Interviewer: A tyrosine stands on a target helix, beside a strand with backbone free for pairing. What are the molecules?

The target, from an Aquimarina glycosyltransferase and possibly just one domain: MKTGIIIPCNNKDKSFDITVFLNFIQKENDFHLCFVNDGSKNKSIDKLENIQSSYPHKTSIINIKKNSAKAAAVRAGAKYLQNRNDIRLVELPL

The starting minibinder: MSFLLARLSPDRAIYAKRDKDGRLYAEFVGPDGDRRFDSLEELAAFLREHYPDIEVFQDEDGLIVAEPNGKGNYISNLFKENQ

Predicted structure:
């Protein structure tokens, strides 16, 4: 059983850095990272998709309507994680 | 007006559209033709019946359409705007 973490991805936030999450997910087996992509074009999102394919048991990418609010992204990630069989606890993003 | 809700495959997609009366609906576009859905329940049932490789999670607020590998889309309940 894992802890699910919701990570909203927003192209408006130019400080989004996938390498932070890469370092985390390579070391951790008790977590599942759910990235919620709002359809914004972002080179980091392409890299994220490659990484998700490499760690499909620890990561997910959920796409939502473009320009959705952060609350909508959190709600979508929570619904996805709550319905997975391997998630015991869902953490909101900081 | 129309916009993409989910890309299921290169030849299968779901769009949000408005009819001539301004009501929002979902349209599935696929190789066998287009099909209109006026509720999340109808859309979810169609996907579960015809695309068993797709995971469908539904509640009153929306629908998640996800591949087993963890890639998917969240479709909000656009039909609430028709009320």

Designer: That tyrosine is the target's Tyr80, contacted by binder Phe57, Ile64 and Ala66. Binder Gly70, Gly72 and Tyr74 pair with the target's strand at Ile61 and Asn63. Every structure and outcome here is a computer prediction, with nothing measured.

Interviewer: Which way do the binder substitutions Phe3Met, Asp59Asn and Ala66Val move affinity?

Designer: Downward; it likely drops, and the variant has no reliable pose. Asn59 lacks the charge for Asp59's salt bridge to target Lys79, and valine may crowd target Tyr80. Either could matter.

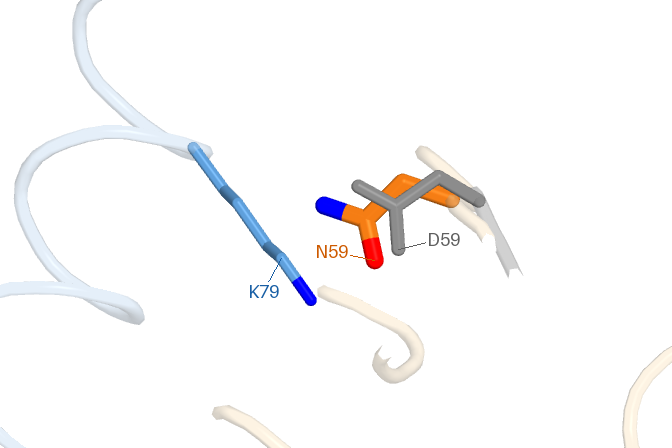
Asp59Asn, overlaid on the earlier pose, near target Lys79, with the old side chain gray, the new orange and target residues blue. The close-ups each come from a single predicted structure, whose polar contacts are dashed; some don't hold up in repeat predictions, and the text doesn't count them.

Interviewer: How would binding shift with Pro10Ala, Asp11Gly and Leu24Pro?

Designer: It would probably strengthen, making this the working design. None of these positions steadily touches the target. Binder Lys71 trades packing against target Gln52 for a hydrogen bond, but the cause of the gain is unclear.

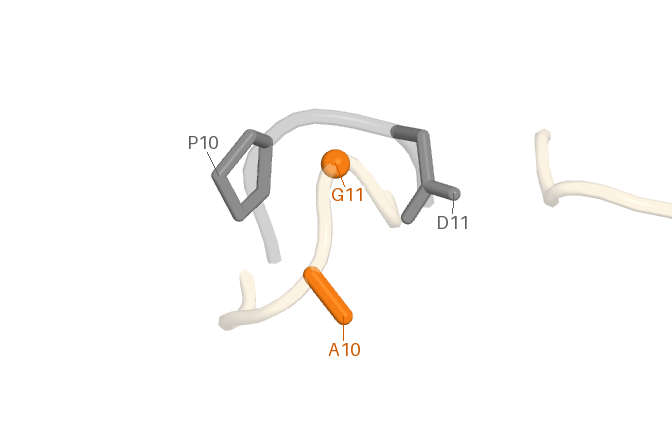
Pro10Ala and Asp11Gly, with the old binder overlaid on the new pose and no target residue nearby.

Interviewer: Do Phe57Leu, Asn69Tyr, Gly70Met and Lys71Ile improve recognition?

Designer: No, predicted recognition worsens sharply, with no dependable placement. Isoleucine cannot make Lys71's side-chain hydrogen bonds to target Gln52 and Ser53, and methionine adds bulk where Gly70 pairs with target Ile61. The blame cannot be divided.

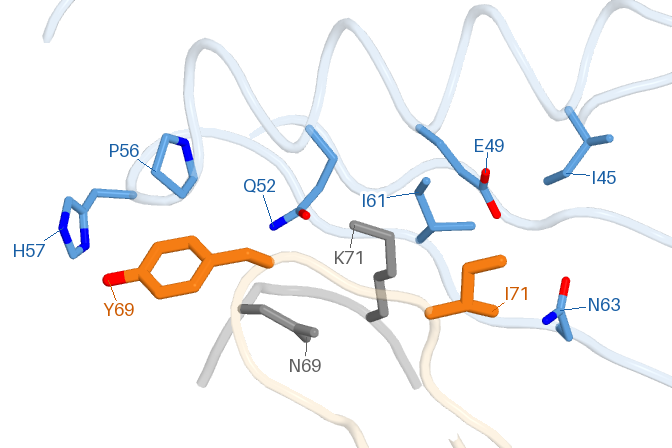
Lys71Ile and Asn69Tyr near target Glu49, Gln52 and Ile61.

Interviewer: Predict the direction for Phe3Met, Asp61Gln, Ala66Gly and Asn73Ala.

Designer: Steeply downward; affinity likely falls, and the docking is uncertain. Of these, only Ala66 had a substantial contact, with target Tyr80. Glycine removes its methyl group and may loosen the strand.

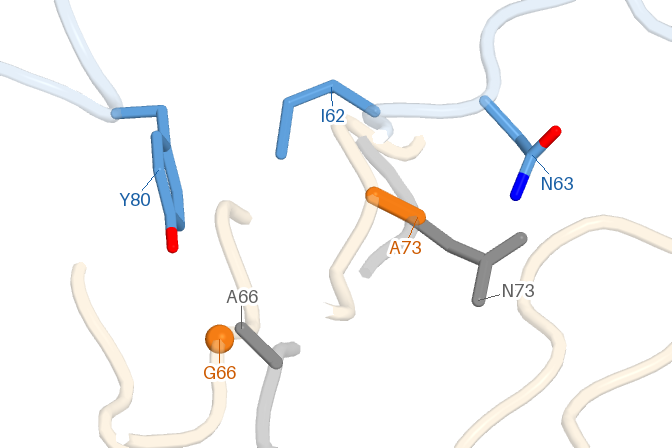
Asn73Ala and Ala66Gly with target Ile62, Asn63 and Tyr80.

Interviewer: What happens to binding with Phe57Arg, Gly72Ala, Asn73Gln and Tyr74Ser?

Designer: It would likely weaken greatly, and no convincing complex forms. Phe57 lay against target Tyr80 and Asn83, and Tyr74 against target Ala76. Exchanging those rings for a charged side chain and a small polar one plausibly costs nonpolar packing.

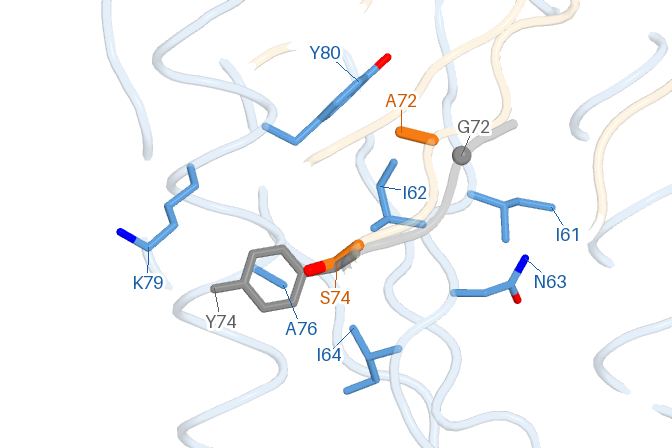
Gly72Ala and Tyr74Ser, overlaid on the earlier pose, near target Ile62, Asn63 and Ala76.

Interviewer: Is recognition better with Phe57Ile, Asp61Glu, Asn73Asp and Tyr74Trp?

Designer: No; it is predicted to be about the same, so the working design stands. Ile57 keeps the old contacts and adds target Lys79, Glu61 forms a salt bridge with target Arg75, and Trp74 covers target Ile64, Ala72 and Ala76. Extra contacts need not bring a gain.

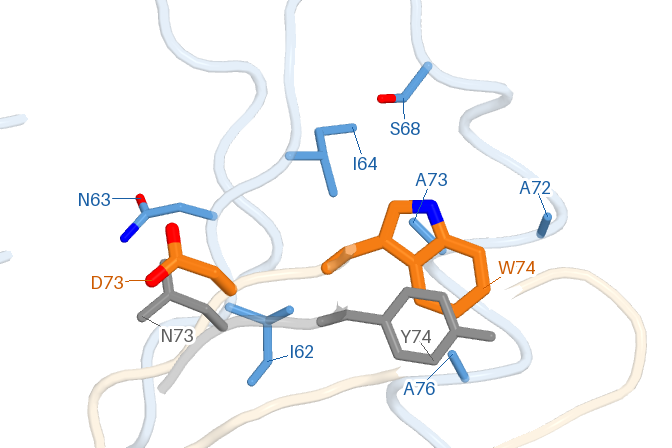
Tyr74Trp and Asn73Asp near target Asn63, Ile64, Ala72 and Ala76.

Interviewer: Where do Leu4Glu, Glu55Thr, Ile64Leu and Gly72Ala take affinity?

Designer: Upward; it likely rises, and all four carry forward. Glu4 forms a salt bridge with target Lys65, and Thr55 reaches target Tyr80. Leu64 leaves target Lys79 for Ile62 and Ala76 while keeping Tyr80. Binder Ala72 preserves the strand pairing and adds packing on target Ile62, and binder Asp61 now pairs with target Arg75. A snugger nonpolar fit and matched charges may both contribute.

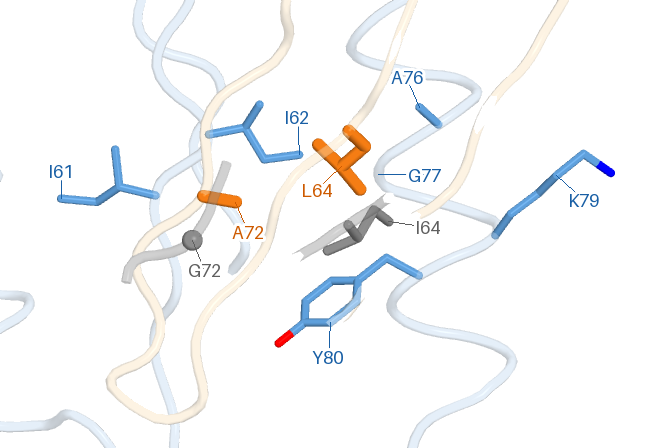
Gly72Ala and Ile64Leu near target Ile62, Ala76 and Tyr80.

Interviewer: How would binding respond to Thr55Glu, Ala72Val, Tyr74Phe and Ser76Phe?

Designer: It would likely weaken severely. Glu55 only grazes target Tyr80, and binder positions 70 and 72 both lose their backbone bonds to target Ile61, perhaps because valine is too bulky there. Phe74 retains the tyrosine's contacts and Phe76 reaches target Lys66, without rescuing the variant.

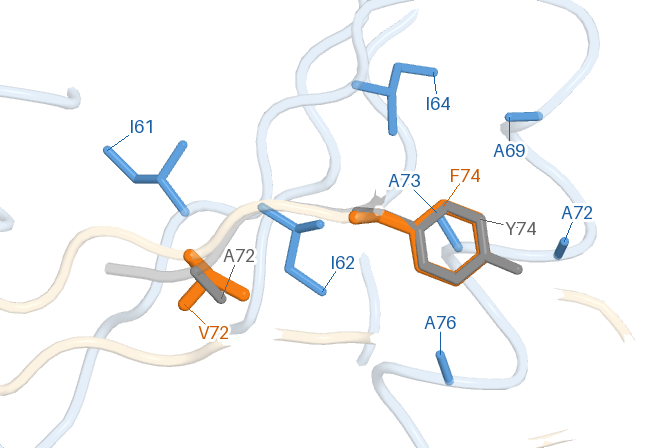
Tyr74Phe and Ala72Val near target Ile61, Ile62 and Ile64.

Interviewer: Do Thr55Phe and Tyr74Met confer improved recognition?

Designer: No; predicted recognition is essentially unaffected, and neither is kept. The binder shifts, with position 55 moving from target Tyr80 to Asn83. Met74 keeps its backbone bond and target Ile64 but leaves target Ala72, Ala73 and Ala76. New salt bridges to target Lys79 may offset that and the lost bridge to Lys65.

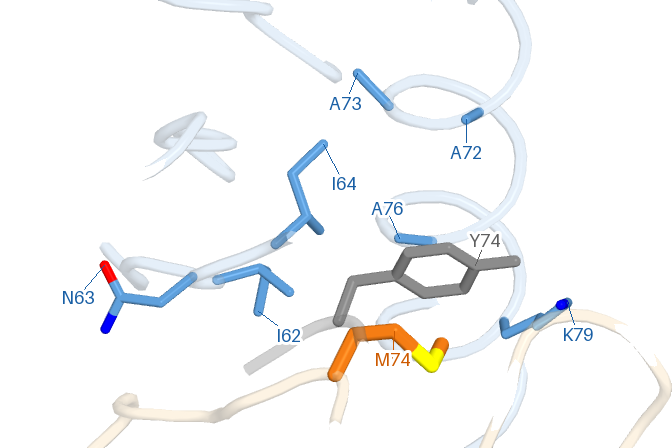
Tyr74Met near target Ile64, Ala72, Ala73 and Ala76.

Interviewer: Which direction for Phe57Asn, Leu64Lys and Tyr74Arg?

Designer: Far downward in predicted affinity, with no trustworthy pose. Leu64 and Tyr74 covered the target's isoleucines and alanines, where positive charges would probably be costly to bury, especially near target Arg75 and Lys79.

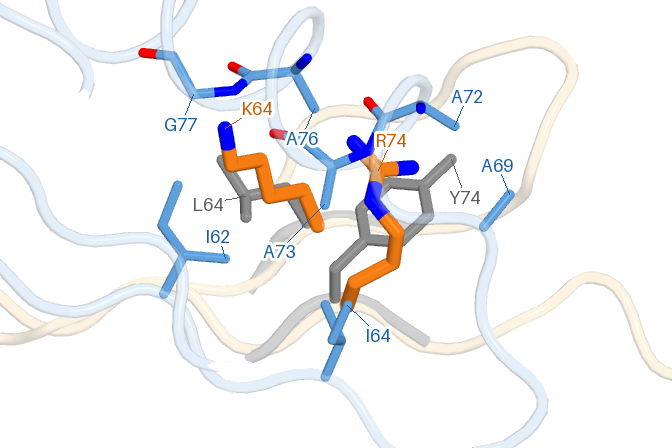
Tyr74Arg and Leu64Lys, overlaid on the earlier pose, near target Ile62, Ile64 and Ala76.

Interviewer: How would binding change with Phe3Gln and Leu64Tyr?

Designer: It would likely weaken. Gln3 loses Phe3's contact with target Lys65, and Glu4's salt bridge goes too. Tyr64 touches target Ala76 and Lys79 but gives up Ile62 and Tyr80, suggesting that the ring fits leucine's niche poorly.

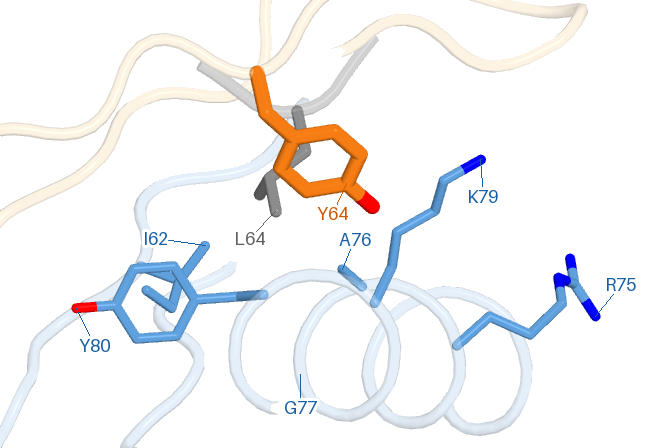
Leu64Tyr near target Ile62, Ala76, Lys79 and Tyr80.

Interviewer: Do Ala16Pro, Asp53Glu, Phe57Ile and Ser76Val help recognition?

Designer: Yes, predicted recognition improves, and this becomes the working design. Phe57 was by now packing only on target Lys79, whereas Ile57 also reaches Tyr80. Val76 brushes target Ala69, and the other two make no lasting contact. Ile57 is a plausible contributor, though it appeared earlier in a neutral variant.

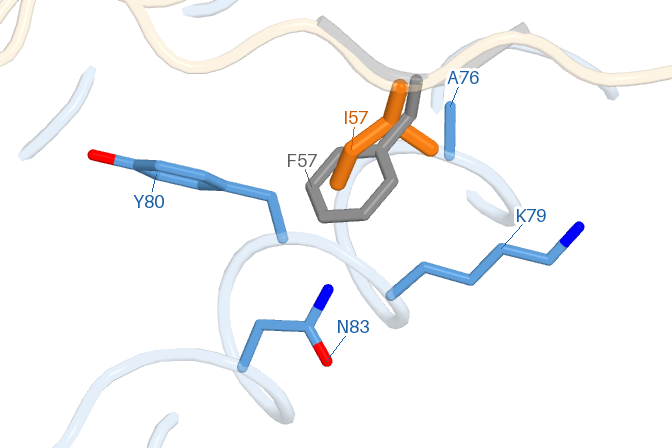
Phe57Ile near target Lys79, Tyr80 and Asn83.

Interviewer: Predict the shift from Asp59Trp, Ala66Val, Lys71Asn and Tyr74Met.

Designer: Strongly downward; affinity likely drops, and the binder finds no settled position. Valine again enlarges the residue against target Tyr80, while the shorter Asn71 may not reach target Gln52 and Ser53. The bulky Trp59 and the lost ring at 74 are also suspects.

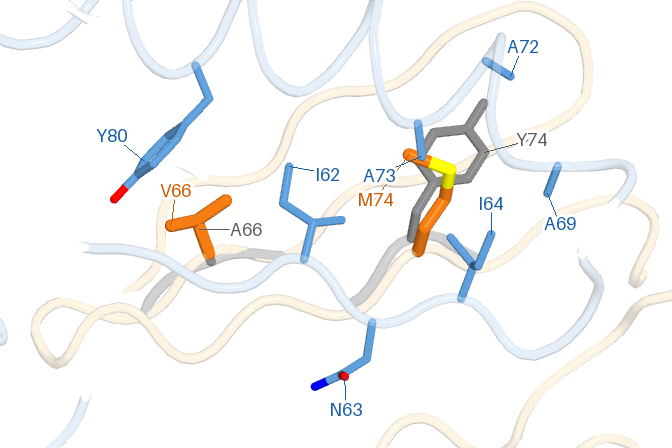
Tyr74Met and Ala66Val, overlaid on the earlier pose, near target Ile64 and Tyr80.

Interviewer: What would Gln58Leu and Ala66Pro do to binding?

Designer: It would probably weaken a great deal, leaving the pose unresolved. Gln58 had no steady contact, but Ala66 meets target Tyr80 from within a strand. Proline lacks a backbone NH and could distort that strand.

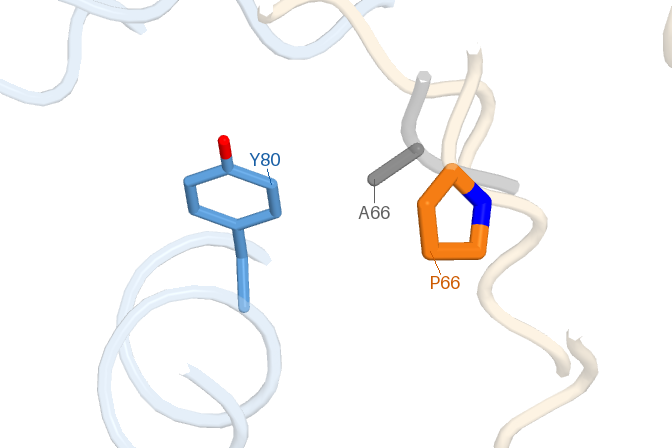
Ala66Pro beside target Tyr80.

Interviewer: Do Thr55Ile, Leu64Ile, Ala66Val and Tyr74Asp give better recognition?

Designer: No, it is predicted to be much worse, without a credible complex. Three substitutions alter residues touching target Tyr80, possibly crowding it, and aspartate brings a charge to the nonpolar patch that Tyr74 covered.

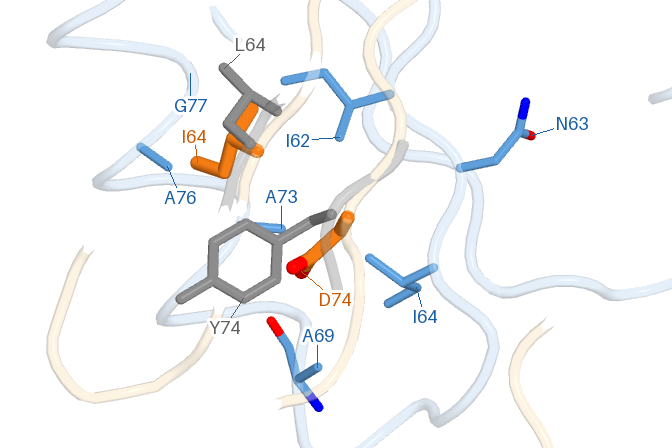
Tyr74Asp and Leu64Ile, overlaid on the earlier pose, near target Ile62, Ile64 and Ala76.

Interviewer: Which way does affinity go with just Thr55Ile and Tyr74Met?

Designer: Markedly downward, by prediction. Binder positions 55 and 57 both lose target Tyr80, Leu64 loses target Ile62, and Met74 again abandons the target's alanines. Methionine was tolerated alongside Phe55 in an earlier design, so its cost may depend on its surroundings.

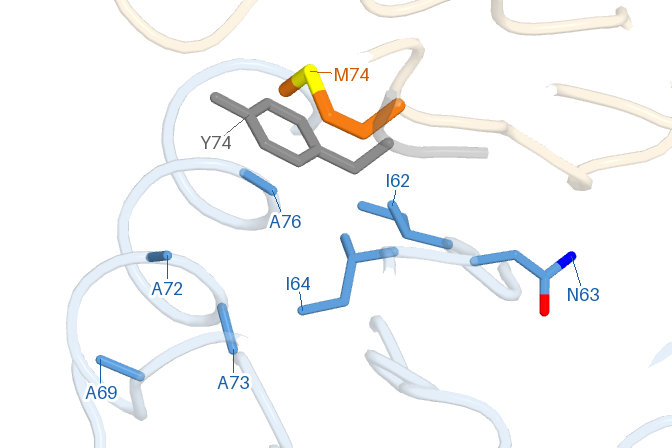
Tyr74Met near target Ile64, Ala69, Ala72 and Ala76.

Interviewer: How would binding fare with Leu64Ile, Ala66Leu, Tyr74Phe and Glu81Asp?

Designer: It would likely be far weaker, with no clear docking. Phe74 preserved the ring's contacts before, and Glu81 had no steady ones. That points tentatively to Leu66 crowding target Tyr80, or Ile64 losing leucine's reach to target Ile62.

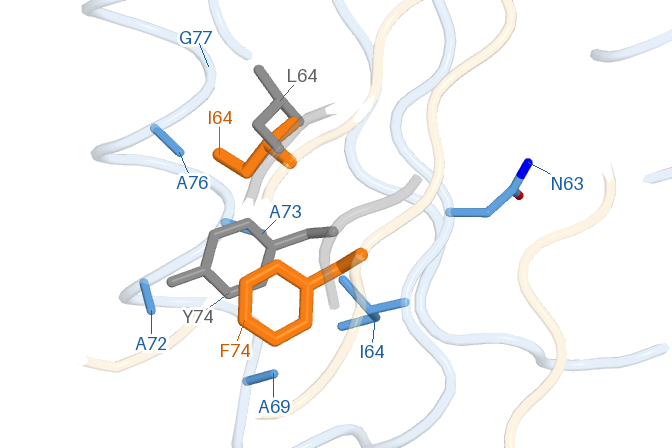
Tyr74Phe and Leu64Ile, overlaid on the earlier pose, near target Ile64 and Ala76.

Interviewer: Do Met1Ser and Leu78Pro improve recognition?

Designer: Yes, predicted recognition improves, and both are kept. These loop positions make no steady target contact before or after, so the contacts offer no explanation.

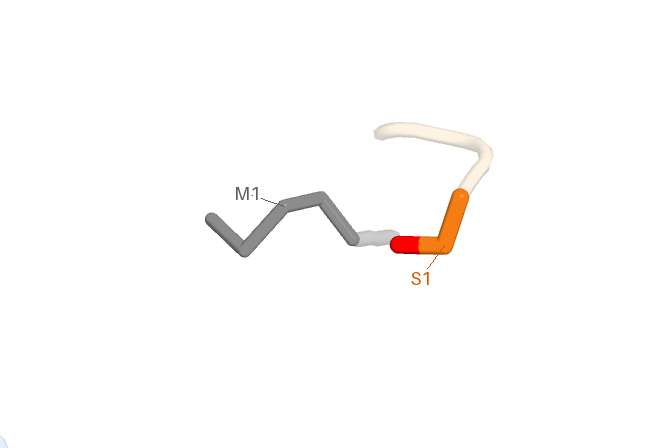
Met1Ser, with no target residue close enough to draw.

Interviewer: Which design comes out best overall?

Designer: That last variant, predicted to bind far better than the start, with a confidently modelled interface.

Its sequence: SSFELARLSAGRAIYPKRDKDGRPYAEFVGPDGDRRFDSLEELAAFLREHYPEITVIQDEDGLLVAEPNGKANYIVNPFKENQ

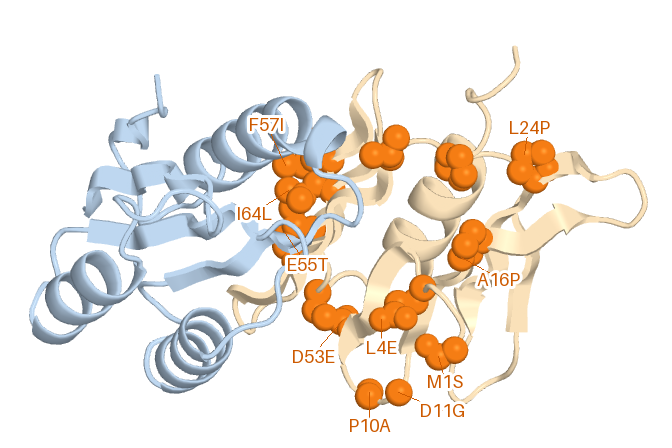
The whole final complex, target pale blue and binder pale orange, with side chains that differ from the start as orange spheres.

Interviewer: What does this target want from a binder?

Designer: The predictions favor a strand paired with target Ile61 and Asn63 through binder Gly70, Ala72 and Tyr74. Position 72 suits a small side chain against target Ile62, and 74 an aromatic ring over target Ala72, Ala73 and Ala76. Around target Tyr80 they favor binder Thr55, Ile57, Leu64 and Ala66. At the rim, binder Glu4 and Asp61 meet target Lys65 and Arg75, while binder Lys71 meets target Glu49, Gln52 and Ser53.

They disfavor charge at 64 or 74, added bulk at 70, anything larger than alanine at 72, and replacing Ala66, which accompanied a predicted loss every time. Because substitutions always came in groups, these preferences remain inferences.